Client: My target is endoribonuclease L-PSP from Chaetothyriales: MSDSNGLTKVFTKNACPPAGPYSQAIKAAGQVWVAGQIPADEQGNLVTGSIAQKTEQCCKNLKAILEEAGSGIEKTVRIGVFLSDMQYFKEMNGEYEKWFTHKPARTCVAVKQLPLGVDVEIEAIAIQ

My starting binder is a nanobody: EVQLVESGGGLVRAGGSLRLSCAASLRIPRSRIQLLGWFRQDPGKEREFVAAIAAGANIKSYPDSVKGRFTISKDNARNAVYLQMNNLKPEDTAVYYCAVGFGLFIGAESYDYWGQGTQVTVSS

Modelled complex:
Amino acid sequence: MSDSNGLTKVFTKNACPPAGPYSQAIKAAGQVWVAGQIPADEQGNLVTGSIAQKTEQCCKNLKAILEEAGSGIEKTVRIGVFLSDMQYFKEMNGEYEKWFTHKPARTCVAVKQLPLGVDVEIEAIAIQ
Amino acid sequence: EVQLVESGGGLVRAGGSLRLSCAASLRIPRSRIQLLGWFRQDPGKEREFVAAIAAGANIKSYPDSVKGRFTISKDNARNAVYLQMNNLKPEDTAVYYCAVGFGLFIGAESYDYWGQGTQVTVSS
């Protein structure tokens, strides 16, 4: 639903529900601005196991949100990857490259903490 | 003044179960709560994270030491949080604290309100 500023909130049940005061994505200015996705499924269950499996769930959430917005993974232009430790970079990257074959711009950093103690969080900006 | 009250602690044999409850004072603004959690502590040590649940969604986090044995749940209408502890081990012996935070970070320093604690003792 667009408001008077041209902002449309995006919501889908096929991705992790919002856990705080934010939308899964906002459509504005010909772009889709996707909130950082933690490795929780659409029922809110955090993925256990490998960094690759956690990265996969983040990407599934991004895909679901982008498709609800009328976009898609292939239309992403900017990706932010946040890790709990750079030791996870190689394994994350191994899964990441299966999803982002068009090689959008990316930042990847380690941070002191991520929400709910997760090891990976991925945000995206896409064209509509 | 006490704003969180734990109950349900006690003595139990290894392999047993306990259910902890935590009631939050109505003075804690419910609309600001983002995270509810449980910690435990041995004397002279830092509090150890045990479980957390997001207030706005059913997203739960556990360390490996309790995963599969402990379940956190909430009752948003009562401003309450619970911890079901199954298959208890002697190493689970500790004072258990509930906590409420206005952010989504599980580190102890990020919680805004703490209970007084309830003792859980697991005997061999």
């Amino acid at each position: 639903m667009s408001d008077s500023n041209g902002l449309t909130k995006v919501f889908t049940k096929n991705a992790c529900p919002p856990a705080g005061p934010y939308s899964q994505a906002i459509k504005a200015a010909g772009q889709v601005w996707v909130a950082g996705q933690i490795p929780a499924d659409e029922q809110g269950n955090l993925v256990t196991g490998s960094i690759a499996q956690k990265t996969e769930q983040c990407c599934k959430n991004l895909k679901a949100i982008l498709e609800e917005a009328g976009s898609g993974i292939e239309k992403t232009v900017r990706i932010g990857v946040f890790l709990s430790d750079m030791q996870y970079f190689k394994e994350m990257n191994g899964e990441y490259e299966k999803w982002f074959t068009h090689k959008p711009a990316r930042t990847c950093v380690a941070v002191k903490q991520l929400p709910l103690g997760v090891d990976v969080e991925i945000e995206a900006i896409a064209i509509q | 003044e006490v704003q969180l009250v734990e109950s349900g602690g006690g003595l139990v044999r290894a392999g047993g179960s306990l259910r902890l409850s935590c009631a939050a004072s109505l003075r804690i603004p419910r609309s600001r709560i983002q995270l509810l959690g449980w910690f435990r502590q041995d004397p002279g040590k830092e509090r150890e994270f045990v479980a957390a649940i997001a207030a706005g969604a059913n997203i739960k986090s556990y360390p490996d030491s309790v995963k599969g044995r402990f379940t956190i749940s909430k009752d948003n209408a009562r401003n309450a949080v619970y911890l079901q502890m199954n298959n208890l081990k002697p190493e689970d012996t500790a004072v258990y604290y509930c906590a409420v935070g206005f952010g989504l970070f599980i580190g102890a320093e990020s919680y805004d309100y703490w209970g007084q604690g309830t003792q859980v003792t697991v005997s061999s």

How does it sit?

Consultant: Every structure and binding effect here is computed, not measured. Numbering runs sequentially along each chain, rather than by an antibody scheme.

The nanobody rests on the target's loops. In CDR2, A57 lies against target P17 and A19, I59 nestles among target C16, G44, L46 and L116, and S61 hydrogen-bonds to the backbone of L116. In CDR3, L104, F105 and I106 cover the target stretch from Q113 to G117. Binder L104 also makes a backbone-to-backbone hydrogen bond with target L116, and binder E109 hydrogen-bonds to target Q113.

Client: What's the verdict on I59->P with F105->L? Binder I59 touches target C16, G44, L46 and L116, while F105 covers target Q113, L114 and P115.

Consultant: Unfavourable, with weaker predicted binding. The variant has no reliable pose, so its contacts are unknown. Both replacements are smaller and may cover less surface, but neither can be blamed alone. The starting design remains the template, meaning the best design so far.

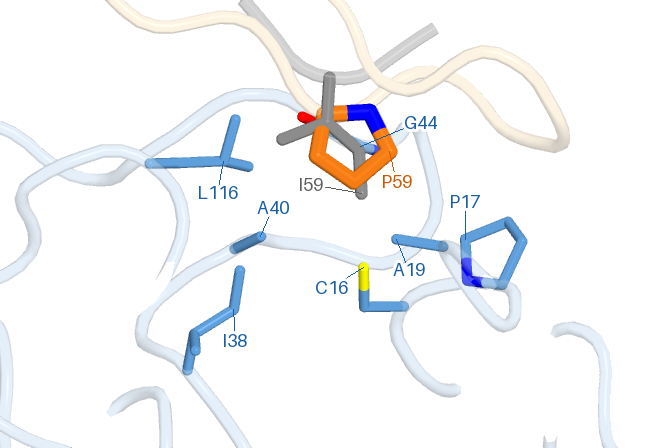
Binder I59->P near target C16, G44 and L116, with the old side chain gray, the new one orange and target residues blue. Here and below, any dashes link polar atoms that lie close in one sampled model; the text follows the consensus of the predictions, so the two can differ.

Client: True or false: I59->F alone, in that same pocket beside target L46 and L116, would boost affinity.

Consultant: False; predicted affinity drops sharply, and the binder's placement becomes uncertain. Phenylalanine is still hydrophobic, so the pocket probably selects for shape as well.

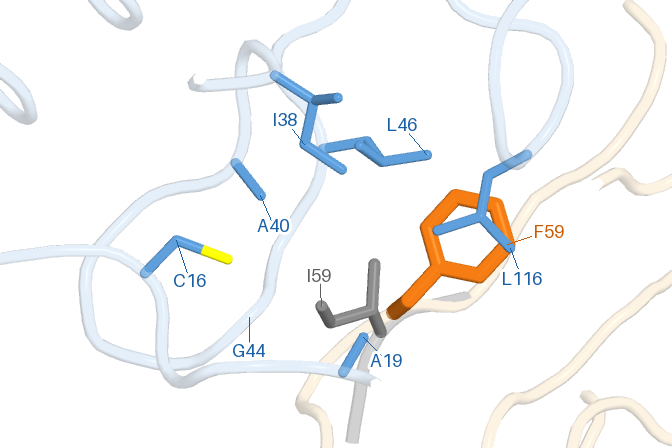
Binder I59->F, overlaid on the template's pose, among target C16, G44, L46 and L116.

Client: If I59->Y went into that pocket, and S61->L replaced the serine bonded to target L116, would the complex be more or less stable?

Consultant: Less stable, by prediction, with no dependable pose. Leucine lacks serine's hydrogen-bonding hydroxyl, and tyrosine may crowd the pocket. Either could contribute.

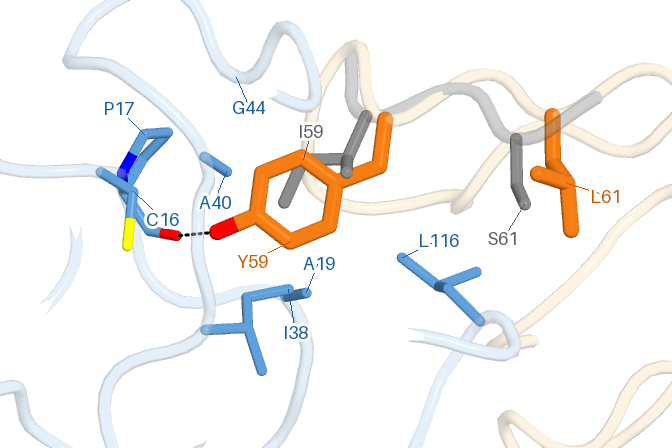
Binder I59->Y and S61->L, with target residues including C16, G44 and L116.

Client: Binder E109 hydrogen-bonds to target Q113. Compared with the template, does E109->M improve binding?

Consultant: No, predicted binding declines, and the new contacts can't be assigned. Methionine is a poor partner for glutamine's amide, so losing the polar contact is a plausible cause.

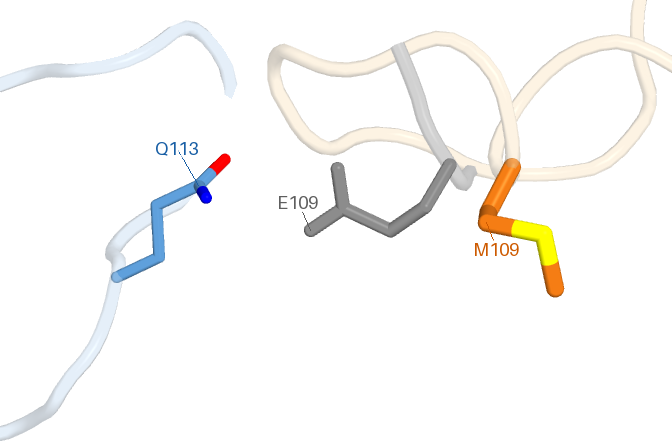
Binder E109->M beside target Q113.

Client: What's the verdict on K60->P? That binder lysine only grazes target G44 and L46.

Consultant: Strongly unfavourable, with much weaker predicted binding and no trustworthy pose. Such light contacts hardly explain it. Proline restricts the backbone and removes its amide hydrogen, which may displace the binder's neighbouring I59 and S61.

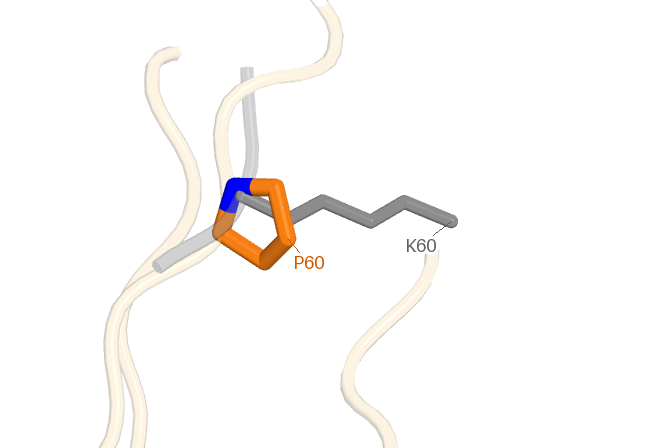
Binder K60->P, with no target residue close enough to draw.

Client: True or false: S61->D with F105->Y would raise affinity. The serine bonds to the backbone of target L116, and the phenylalanine lies over target Q113 to P115.

Consultant: False; computed affinity falls a long way, and no clear binding arrangement emerges. Aspartate adds a charge and normally can't donate a hydrogen bond as serine does, which may suit this backbone site badly. This pair doesn't separate that from the tyrosine's effect.

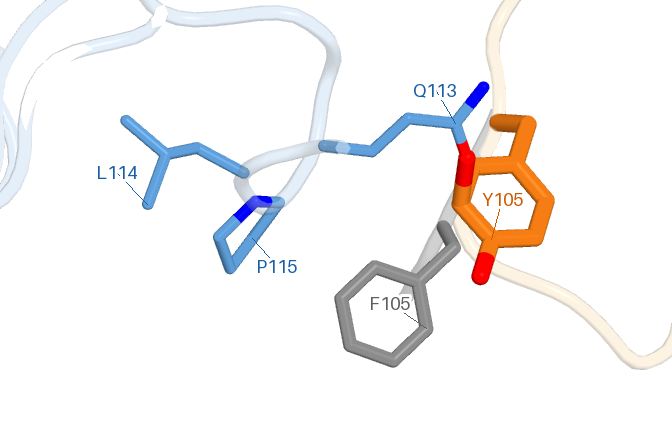
Binder F105->Y beside target Q113, L114 and P115.

Client: Binder A57 rests against target P17 and A19. With A57->V, would the complex be more or less stable?

Consultant: Less stable in the prediction, and its geometry is uncertain. A methyl group may be all that fits comfortably against this loop.

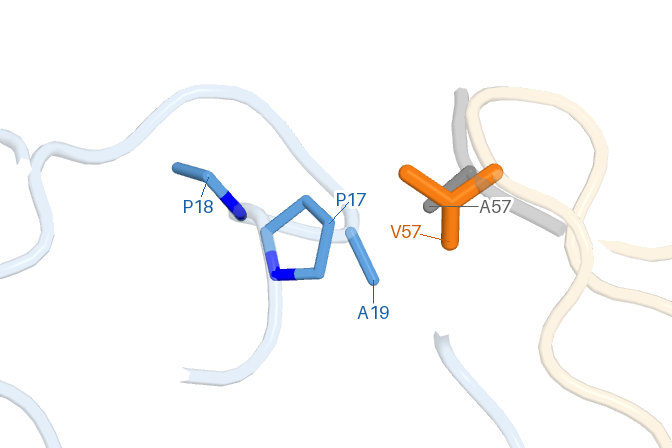
Binder A57->V beside target P17, P18 and A19.

Client: Does Q34->V with I59->T bind better than the template? Q34, in CDR1, brushes target G20 and P21, and I59 occupies the pocket by target L46 and L116.

Consultant: No, predicted binding declines steeply, without a credible pose. Threonine keeps isoleucine's branching but is smaller and polar, probably a poor match for those leucines. The mutation at binder position 34 may also cost something.

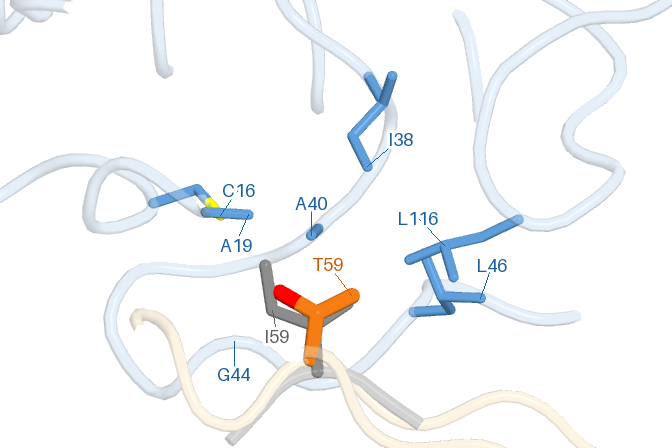
Binder I59->T among target C16, G44, L46 and L116.

Client: What's the verdict on G107->A? This CDR3 glycine has only glancing contact with target Q113.

Consultant: Favourable: predicted binding improves, and A107 joins the template. The alanine still only skims target Q113, so contacts don't explain the gain. It allows fewer backbone conformations than glycine and may steady the loop.

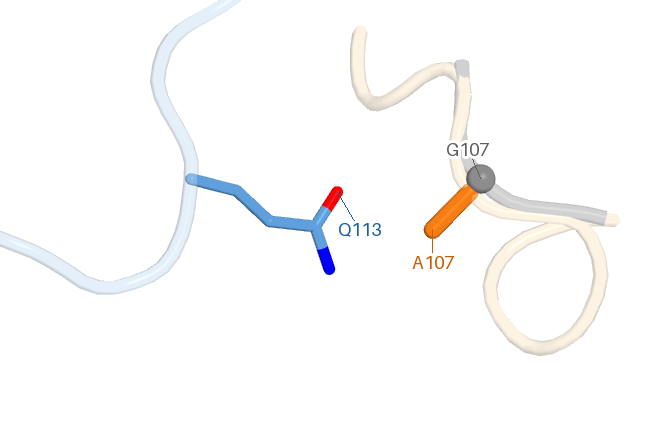
Binder G107->A beside target Q113.

Client: True or false: A54->P with G103->S would boost affinity. Binder A54 lightly touches target A19 and L116, while binder G103 has no lasting contact.

Consultant: True, predicted affinity goes up, and both are carried forward. P54 now presses against target A19 and L116, while S103 still makes no steady contact. The proline ring plausibly fills space between two target loops, though the serine could help indirectly.

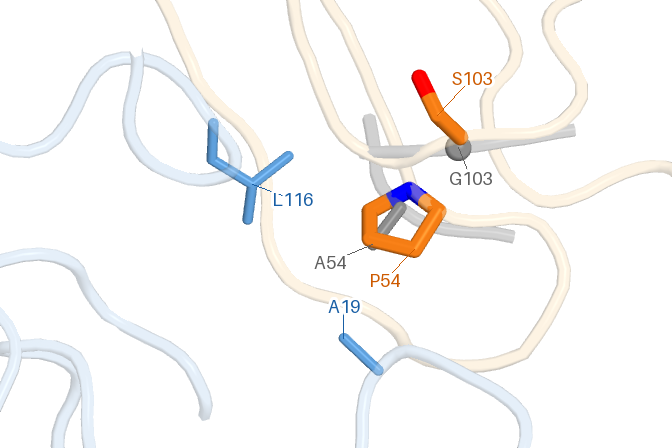
Binder A54->P and G103->S, with target A19 and L116.

Client: Y111 in CDR3 makes no consistent target contact. Would Y111->W leave the complex more or less stable?

Consultant: More stable, as modelled, so W111 enters the template. It makes no consistent contact either. The larger ring might support CDR3 from within the nanobody, but that is conjecture.

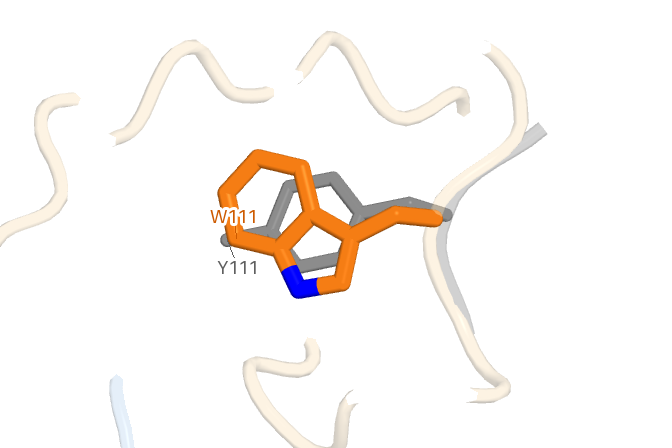
Binder Y111->W, with no target residue near enough to show.

Client: Binder F105 covers target Q113 to P115, and I106 lies against target L116 and G117. Does F105->M with I106->H improve on the template?

Consultant: No, predicted binding is far weaker. Yet both keep their packing partners, and H106 adds hydrogen bonding to the backbone of target L116 and G117. Burying a polar histidine may cost more than those bonds repay, or flexible methionine may fit less snugly than a flat ring.

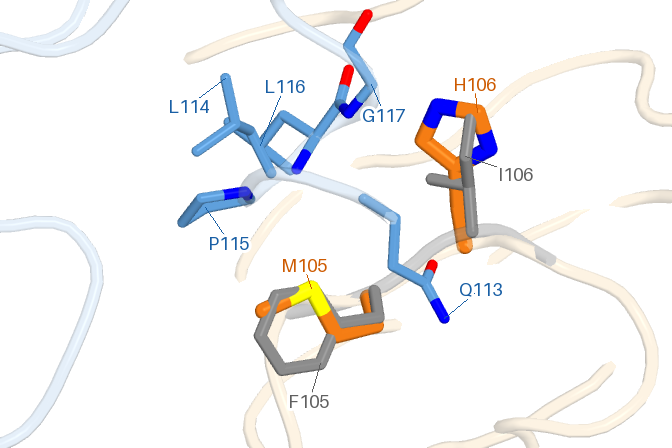
Binder F105->M and I106->H along target Q113 to G117.

Client: What's the verdict on F105->Y alone, changing the ring that covers target Q113, L114 and P115?

Consultant: Neutral. Predicted binding is about the same, and the template keeps F105. Tyrosine covers the same residues, so its hydroxyl seems tolerated. That points toward S61->D as the trouble in the earlier pair, although the template has since changed.

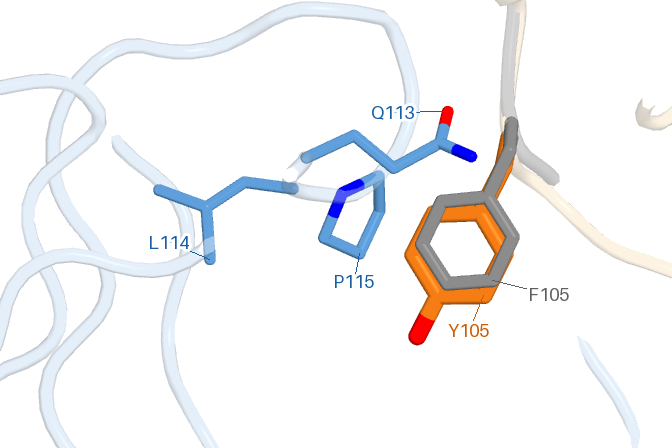
Binder F105->Y against target Q113, L114 and P115.

Client: True or false: G56->A with D112->N would increase affinity. Binder G56 just reaches target P18 and A19, and binder D112 has no steady contact.

Consultant: True, expected affinity rises, and the template takes both. A56 brushes target P18, A19 and now G20, N112 has no steady contact, and binder A57 loses its packing against target A19. Those shifts don't clearly explain the gain. A stiffer CDR2 or the removal of a negative charge might.

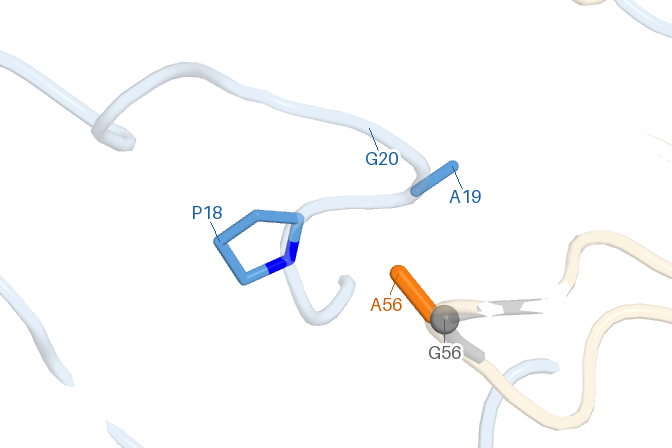
Binder G56->A beside target P18, A19 and G20.

Client: Binder I59 now sits against target G44, L46 and L116, and I106 against target L116 and G117. With I59->F and I106->Y, would the complex be more or less stable?

Consultant: Much less stable, by prediction, so the template stands. The pose is too uncertain to give contacts. The result echoes I59->F alone and may reflect crowding, while the tyrosine's share is unknown.

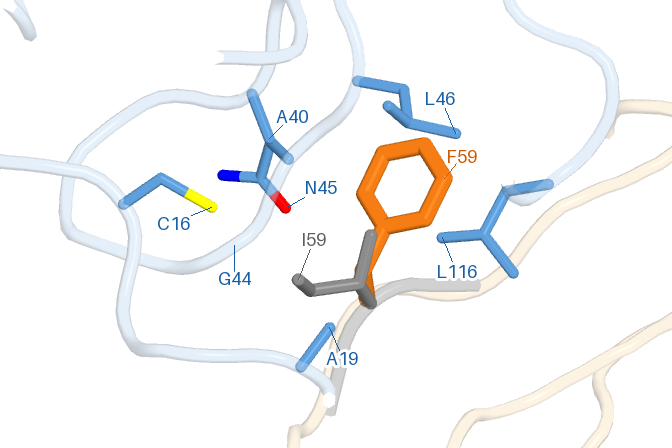
Binder I59->F, overlaid on the template's pose, near target G44, L46 and L116.

Client: Which design comes out best overall?

Consultant: The one carrying A54->P, G56->A, G103->S, G107->A, Y111->W and D112->N. It is predicted to bind far better than the start, with a confidently modelled interface. Its sequence is: EVQLVESGGGLVRAGGSLRLSCAASLRIPRSRIQLLGWFRQDPGKEREFVAAIPAAANIKSYPDSVKGRFTISKDNARNAVYLQMNNLKPEDTAVYYCAVGFSLFIAAESWNYWGQGTQVTVSS

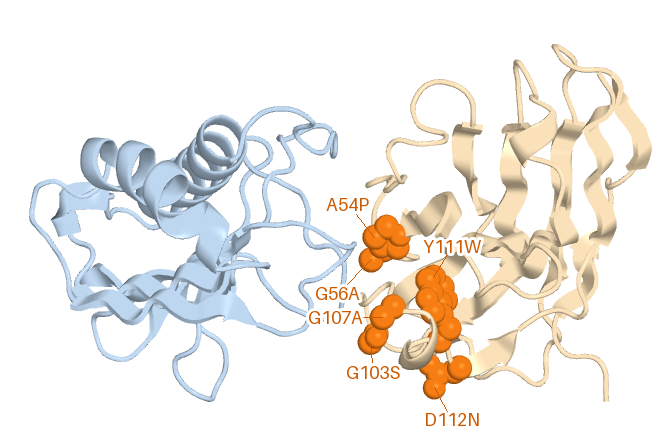
The whole final complex, with the target pale blue, the binder pale orange and side chains that differ from the start as orange spheres.

Client: So what does this target want from a binder?

Consultant: The predictions favour closely fitted nonpolar side chains around target L116, supplied by binder P54, I59 and I106, with binder S61 and L104 hydrogen-bonding to its backbone. P54 and L104 also pack against target A19. An aromatic ring at binder position 105, phenylalanine or tyrosine, suits target Q113 to P115.

At the edges, binder Q34 meets target P21, and framework K67 meets target T48. Target Q113 appears to favour polar partners: binder E109 at the start, and S110 and the backbone of A107 in the final design.

The predictions favour keeping isoleucine at binder positions 59 and 106, serine at 61 and alanine at 57, though 61 and 106 are only changed in pairs. They argue against rings or threonine at 59, proline at 60, and giving up hydrophobic fit for extra hydrogen bonds. The predicted gains come from around that core, often in variants that replace a loop glycine with a small, less flexible residue.